# Reading a YcfA-like protein surface with a nanobody

An arginine projects from a helix near the end of the target, a YcfA-like protein. Its side chain offers a partner two kinds of chemistry: a hydrocarbon stem to lean on and a flat, charged tip that donates hydrogen bonds.

Target sequence: MSKILPLPAKKVVKALENIGFEQIRQKGSHLFLRHPDGRTTIVPMHPTEKIGSGMINKIIKDAKITRNEWIELINRLILF

Starting nanobody: QVQLVESGGALVQPGGSLRLSCAASGFLLKISKMRWYRQAPGKEREWVAGILALGGITSYEDSVEGRFTISRDDARNTVYLQMNSLKPEDTAVYYCTWTFTDDDDDGEDDYWGQGTQVTVSS

Modelled complex:
Amino acid sequence: MSKILPLPAKKVVKALENIGFEQIRQKGSHLFLRHPDGRTTIVPMHPTEKIGSGMINKIIKDAKITRNEWIELINRLILF
Amino acid sequence: QVQLVESGGALVQPGGSLRLSCAASGFLLKISKMRWYRQAPGKEREWVAGILALGGITSYEDSVEGRFTISRDDARNTVYLQMNSLKPEDTAVYYCTWTFTDDDDDGEDDYWGQGTQVTVSS
């Protein structure tokens, strides 16, 4: 089973944008994103820290995608 | 290996209907932005319809809106284009496409199928 690895916030935001999320506003360190279908999520934007696997799992739940779909999405950013 | 295979093109009479299919392999449609384009002989390719990842928000070129419907079956990894009220000007080769912007550049990568011919003639 592939693990959810910590990732820089920029990569997490890029992945969300590739599936249609839009950056709406940032309040403090928290970036709010919304998909046109109404899904929302929040990404902590700390430039020197990676987003941990626990927070990534929450983002995956917010996006209503599977773990494998997330892994494929991230692999696209690395492989393509 | 990414592959897109269009099917369902045929010769139909004006006013008729067709459903095109685009079977995708090597990537998941649910998390992909997909589009249909068409190209008539001697003309540039033109965008026809698009469907966003996830919730399936759709968009259409003005000339086909109300007549064409794009949809996606995530379980079959297939995109469809339902074409109703077909007109001779809809005659073209139809292509499905996957567009992706990678992490390391601002360019977009486009993957295209080989196309399926739709001919609307009496």

That arginine is Arg76. Nearby, the target presents nonpolar Ile19, Leu73 and Phe80, acidic Glu69 and Glu72, and a loop bearing Pro36 and Asp37. The nanobody meets them with its three binding loops, CDR1, CDR2 and CDR3. Numbering runs sequentially along each chain and follows no antibody scheme.

All structures and effects described here come from calculation, with nothing measured in the laboratory. Each candidate makes one or two swaps in the parent sequence, the best nanobody so far, and is compared with it.

## Phenylalanine 100 to isoleucine

Swapping phenylalanine 100 to isoleucine in CDR3 is predicted to be very damaging. The original ring rests against target Phe80, whereas the candidate cannot be placed reliably. A shorter, branched side chain may be unable to cover that aromatic surface.

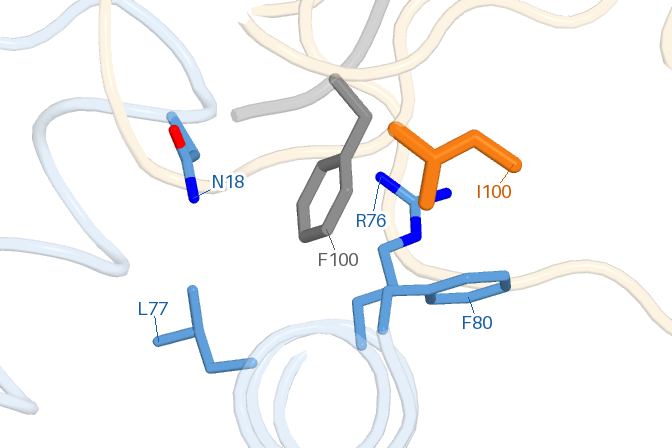
Phenylalanine 100 (gray) to isoleucine (orange), overlaid on the parent pose, with target Asn18, Arg76, Leu77 and Phe80 in blue. Here and below, any dashes link polar atoms that lie close in one sampled model; the text follows the consensus of the predictions, so the two can differ.

## Serine 32 to glutamate

With serine 32 changed to glutamate in CDR1, the candidate ranks far worse. Serine hydrogen-bonds to target Arg76, and although glutamate could in principle pair with arginine, no dependable complex emerges. Space may matter more here than charge.

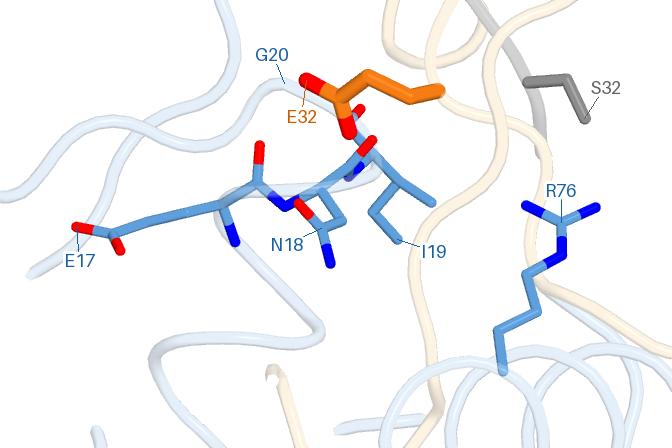
Serine 32 to glutamate, overlaid on the parent pose near target Asn18, Ile19 and Arg76.

## Leucine 28 to threonine, alanine 53 to proline

Together, leucine 28 to threonine in CDR1 and alanine 53 to proline in CDR2 are favored by the calculation. Threonine gives up packing against target Glu69 and Glu72 but adds a hydrogen bond to Glu72, keeping the backbone bonds to Glu72 and Arg76. Proline preserves alanine's contact with target Ile19 and backbone bond to His35.

A hydroxyl plausibly suits the acidic helix, and proline may stiffen its loop, but their contributions cannot be separated. Both enter the parent sequence, despite contacts lost elsewhere with target Leu73 and Asn18.

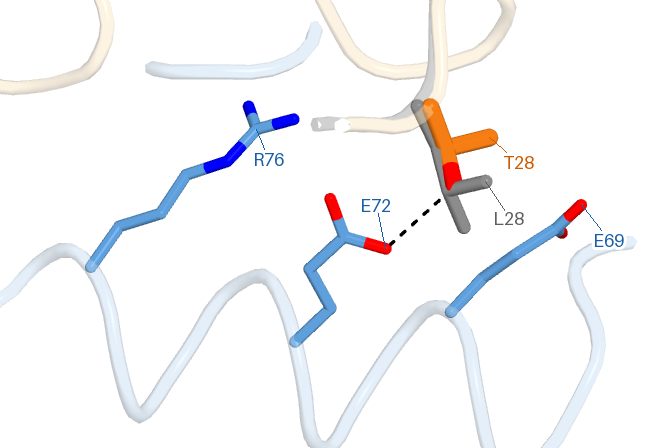
Leucine 28 to threonine beside target Glu69, Glu72 and Arg76.

## Lysine 30 to arginine, aspartate 102 to glycine

The candidate combining lysine 30 to arginine in CDR1 with aspartate 102 to glycine in CDR3 scores above the parent sequence. Arginine retains the salt bridge to target Glu69 and the hydrogen bond to the Lys64 backbone, though it approaches the like charge of Arg39. Position 102 only grazes the target in either form.

The gain may be indirect: binder Ile31 regains target Leu73, and binder Lys33 now engages target Glu17 and Asn18. Both swaps are carried forward.

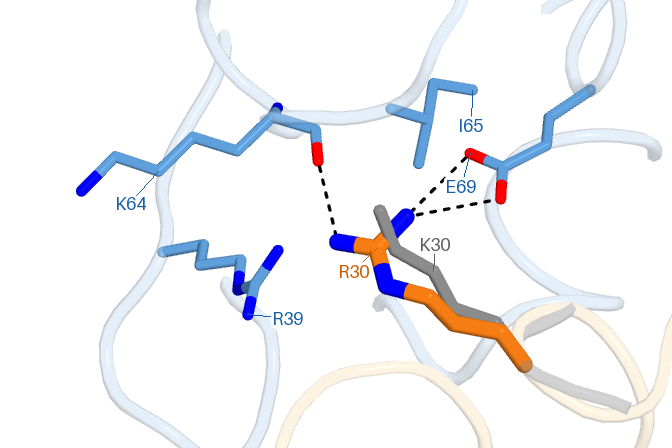
Lysine 30 to arginine among target Arg39, Lys64, Ile65 and Glu69.

## Serine 32 to histidine, aspartate 109 to alanine

Pairing serine 32 to histidine with aspartate 109 to alanine in CDR3 makes binding much less likely, by the model. Alanine gains packing against target Phe80, but histidine forfeits the hydrogen bond to Arg76. Binder Thr28 also loses its backbone bond to that arginine, suggesting that the bulkier ring disturbs CDR1.

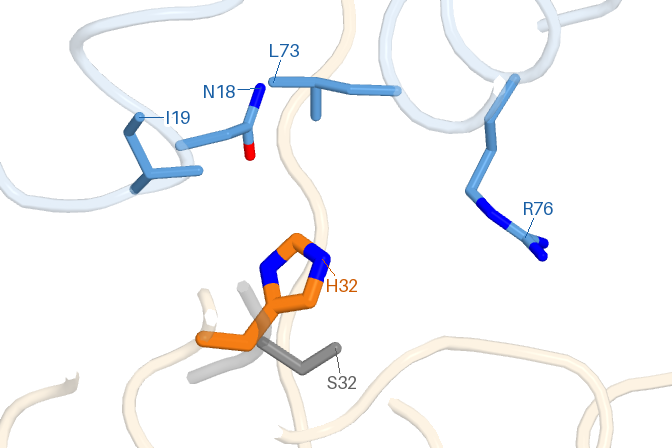
Serine 32 to histidine with target Asn18, Ile19, Leu73 and Arg76.

## Aspartate 109 to tyrosine

Changing aspartate 109 to tyrosine ranks better, and the swap joins the parent sequence. Aspartate hardly reaches target Phe80, while tyrosine lies against it and hydrogen-bonds to its backbone. A ring with a hydroxyl seems well matched to this terminal residue. Nearby, binder Phe100 gains contact with target Arg76, and binder Trp98 leaves Phe80.

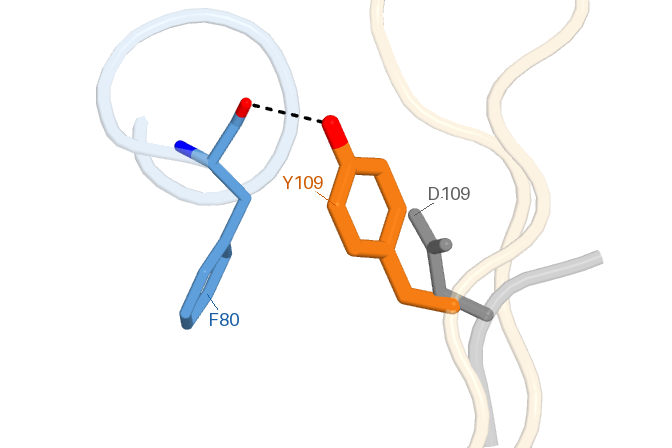
Aspartate 109 to tyrosine beside target Phe80.

## Threonine 28 to glutamine, isoleucine 57 to glutamate

Threonine 28 to glutamine, joined by isoleucine 57 to glutamate in CDR2, scores below the parent sequence. Glutamine still bonds to target Glu72 but loses the backbone bond to Arg76. Glutamate keeps the packing against target Pro36 and Asp37 and adds a hydrogen bond to the Asp37 backbone, yet brings two negative charges together. Either cost could explain the decline.

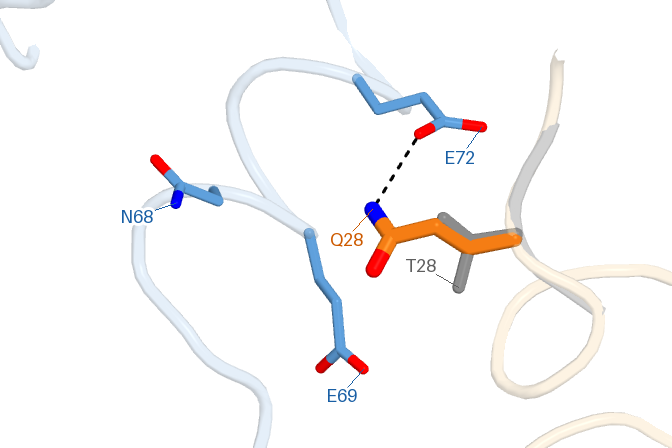
Threonine 28 to glutamine near target Asn68, Glu69 and Glu72.

## Serine 32 to aspartate

The swap of serine 32 to aspartate is strongly disfavored by the calculation. The hydrogen bond to target Arg76 disappears, and the nanobody docks differently, leaving aspartate without a stable partner. Even a short carboxylate appears a poor substitute for the small, neutral hydroxyl.

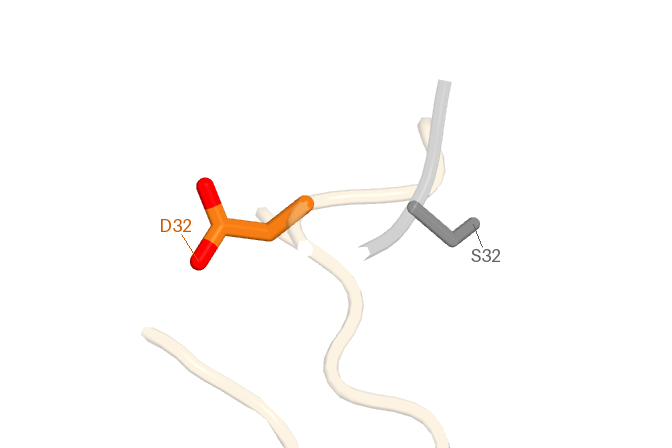
Serine 32 to aspartate, with the parent overlaid on the candidate's pose and no target residue near enough to draw.

## Serine 32 to arginine, phenylalanine 100 to asparagine

A candidate carrying serine 32 to arginine and phenylalanine 100 to asparagine ranks far worse. The swaps remove a hydroxyl bonded to target Arg76 and a ring touching Arg76 and Phe80, and no credible arrangement results. Crowding, charge repulsion and lost packing are all possible causes.

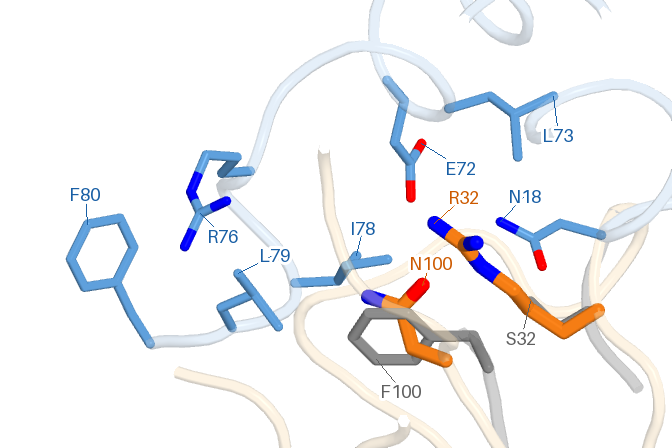
Serine 32 to arginine and phenylalanine 100 to asparagine, with target Asn18, Leu73, Arg76 and Phe80.

## Isoleucine 31 to asparagine

Turning isoleucine 31 to asparagine in CDR1 leaves the nanobody far less likely to bind, by the model. Isoleucine nestles among target Ile19, Leu73, Glu69, Glu72 and Arg76, with its backbone bonded to the arginine. The candidate's placement is uncertain, probably because a polar amide cannot replace this hydrophobic anchor.

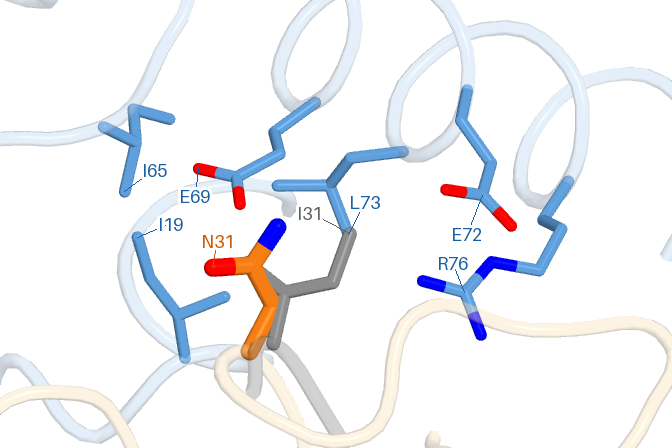
Isoleucine 31 to asparagine amid target Ile19, Glu69, Glu72, Leu73 and Arg76.

## Leucine 54 to aspartate, phenylalanine 100 to leucine

Combining leucine 54 to aspartate in CDR2 with phenylalanine 100 to leucine is predicted to be severely damaging. Binder Leu54 fits against target Ile19, His35, Arg39 and Ile65, where burying a charge could be costly. The ring at position 100 goes too, and without a trustworthy structure the blame remains unassigned.

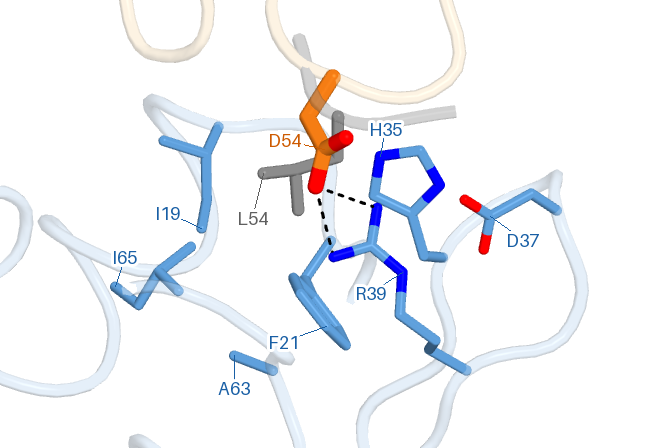
Leucine 54 to aspartate with target Ile19, His35, Arg39 and Ile65.

## Phenylalanine 100 to glutamate, tyrosine 111 to isoleucine

Phenylalanine 100 to glutamate plus tyrosine 111 to isoleucine, both in CDR3, ranks worse. Glutamate still touches target Phe80, hydrogen-bonds to Asn18 and forms a salt bridge with Arg76, while position 111 loses a marginal contact with Phe80. The new polar bonds may partly offset the missing ring, which would explain a milder setback than with isoleucine at position 100.

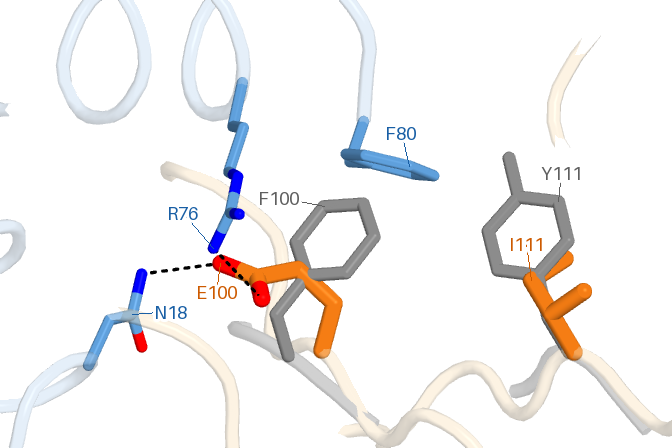
Phenylalanine 100 to glutamate and tyrosine 111 to isoleucine, with target Asn18, Arg76 and Phe80.

## Proline 53 to leucine

On changing proline 53 to leucine, the candidate scores far below the parent sequence. Proline sits against target Ile19 with a backbone bond to His35, but leucine yields no settled complex. Since alanine makes the same contacts as proline, the site probably prefers a compact residue.

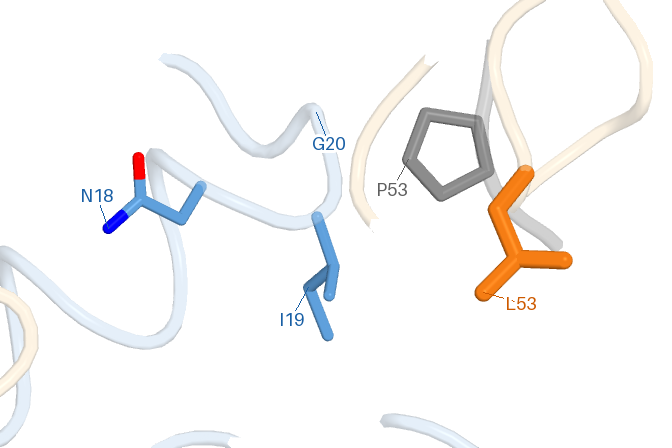
Proline 53 to leucine, overlaid on the parent pose beside target Asn18, Ile19 and Gly20.

## Glycine 55 to tryptophan, tryptophan 98 to glycine

Glycine 55 to tryptophan in CDR2 and tryptophan 98 to glycine in CDR3 are, as a pair, heavily disfavored by the calculation. In the parent sequence, the glycine backbone bonds to target Asp37 and the tryptophan leans on target Arg76. The candidate has no clear docking position, perhaps through crowding at one site or a gap at the other.

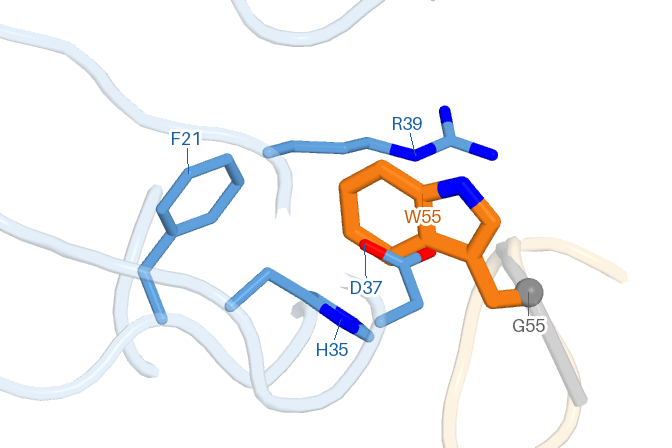
Glycine 55 to tryptophan, overlaid on the parent pose near target Phe21, His35, Asp37 and Arg39.

## Serine 32 to aspartate, glycine 102 to phenylalanine

When serine 32 to aspartate accompanies glycine 102 to phenylalanine, the candidate ranks much worse. Serine bonds to target Arg76, whereas glycine merely brushes Lys14 and Leu77, and the new contacts cannot be assigned. Aspartate alone already brings a large predicted loss, so phenylalanine's effect is unknown.

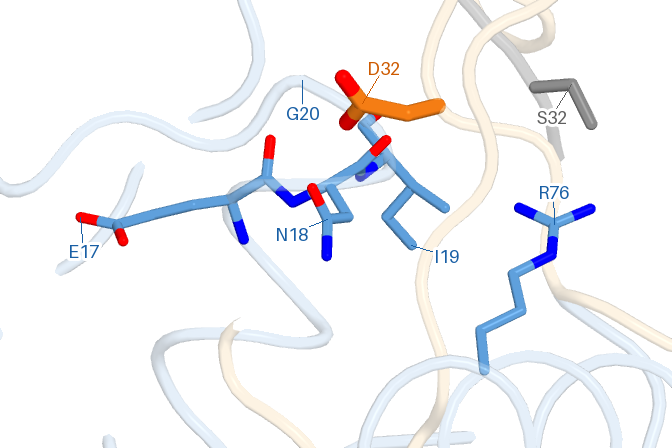
Serine 32 to aspartate, overlaid on the parent pose near target Asn18, Ile19 and Arg76.

## Isoleucine 31 to arginine, threonine 101 to isoleucine

With isoleucine 31 to arginine and threonine 101 to isoleucine in CDR3, the model finds binding far less likely. Threonine touches target Lys14 and bonds through its backbone to Asn18, but the candidate gives no reliable geometry for comparison. A long, charged residue at position 31 may fit poorly beside target Ile19 and Leu73, though either swap could contribute.

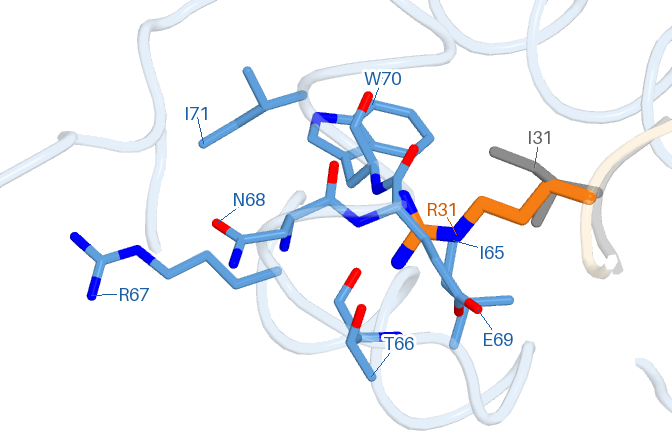
Isoleucine 31 to arginine, overlaid on the parent pose near target Ile65, Glu69 and Trp70.

## Proline 53 to serine, leucine 54 to glutamine

Proline 53 to serine with leucine 54 to glutamine scores far below the parent sequence. Both original residues cover target Ile19. The nanobody now adopts another orientation in which neither replacement holds a lasting contact, consistent with this patch preferring nonpolar partners.

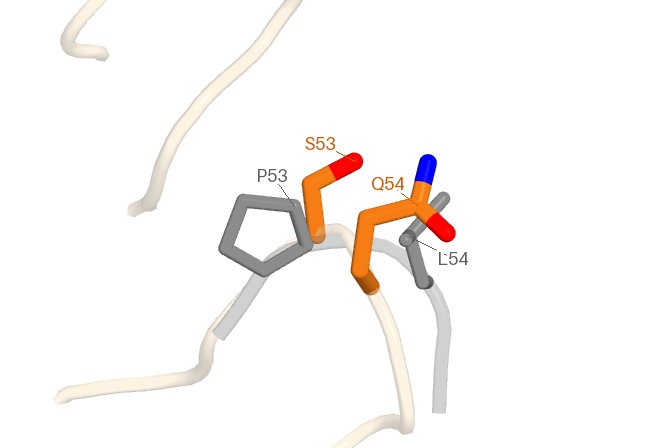
Proline 53 to serine and leucine 54 to glutamine, with the parent overlaid on the candidate's pose and no target residue near enough to draw.

## What the target asks of a binder

The best design carries Thr28, Arg30, Pro53, Gly102 and Tyr109. It ranks far better than the starting nanobody, and its interface is predicted with confidence.

Final sequence: QVQLVESGGALVQPGGSLRLSCAASGFTLRISKMRWYRQAPGKEREWVAGILPLGGITSYEDSVEGRFTISRDDARNTVYLQMNSLKPEDTAVYYCTWTFTGDDDDGEYDYWGQGTQVTVSS

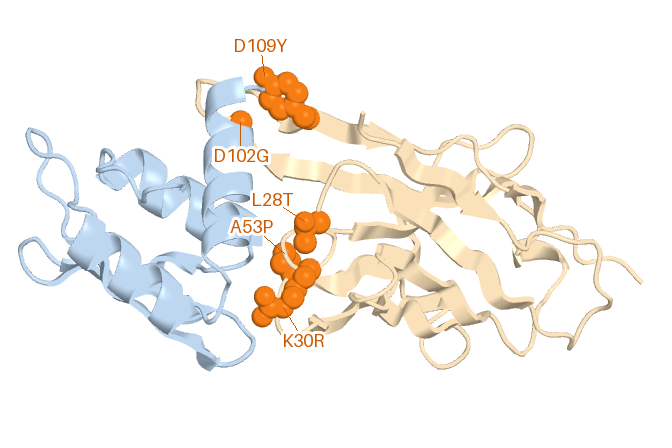
The final complex, with the target pale blue, the binder pale orange and side chains that differ from the start as orange spheres.

The predictions favor a binder that surrounds target Arg76, using hydrophobic Ile31, small, neutral Ser32 and the rings of Trp98 and Phe100. Target Phe80 is best met by aromatic side chains, with binder Tyr109 supplying both packing and a hydrogen bond. Over target Ile19, the preferred CDR2 has a compact residue at 53 and a nonpolar one at 54. Along the acidic helix, the favored designs place a hydroxyl at binder position 28 and a positive charge at 30, although neither is tested alone.

The calculations argue against enlarging binder positions 32 or 53, putting polar or charged groups at 31 or 54, and removing the ring at 100. An acid facing target Asp37 is also suspect. Even beside target Arg76, an opposite charge is predicted to be no substitute for a side chain that fits.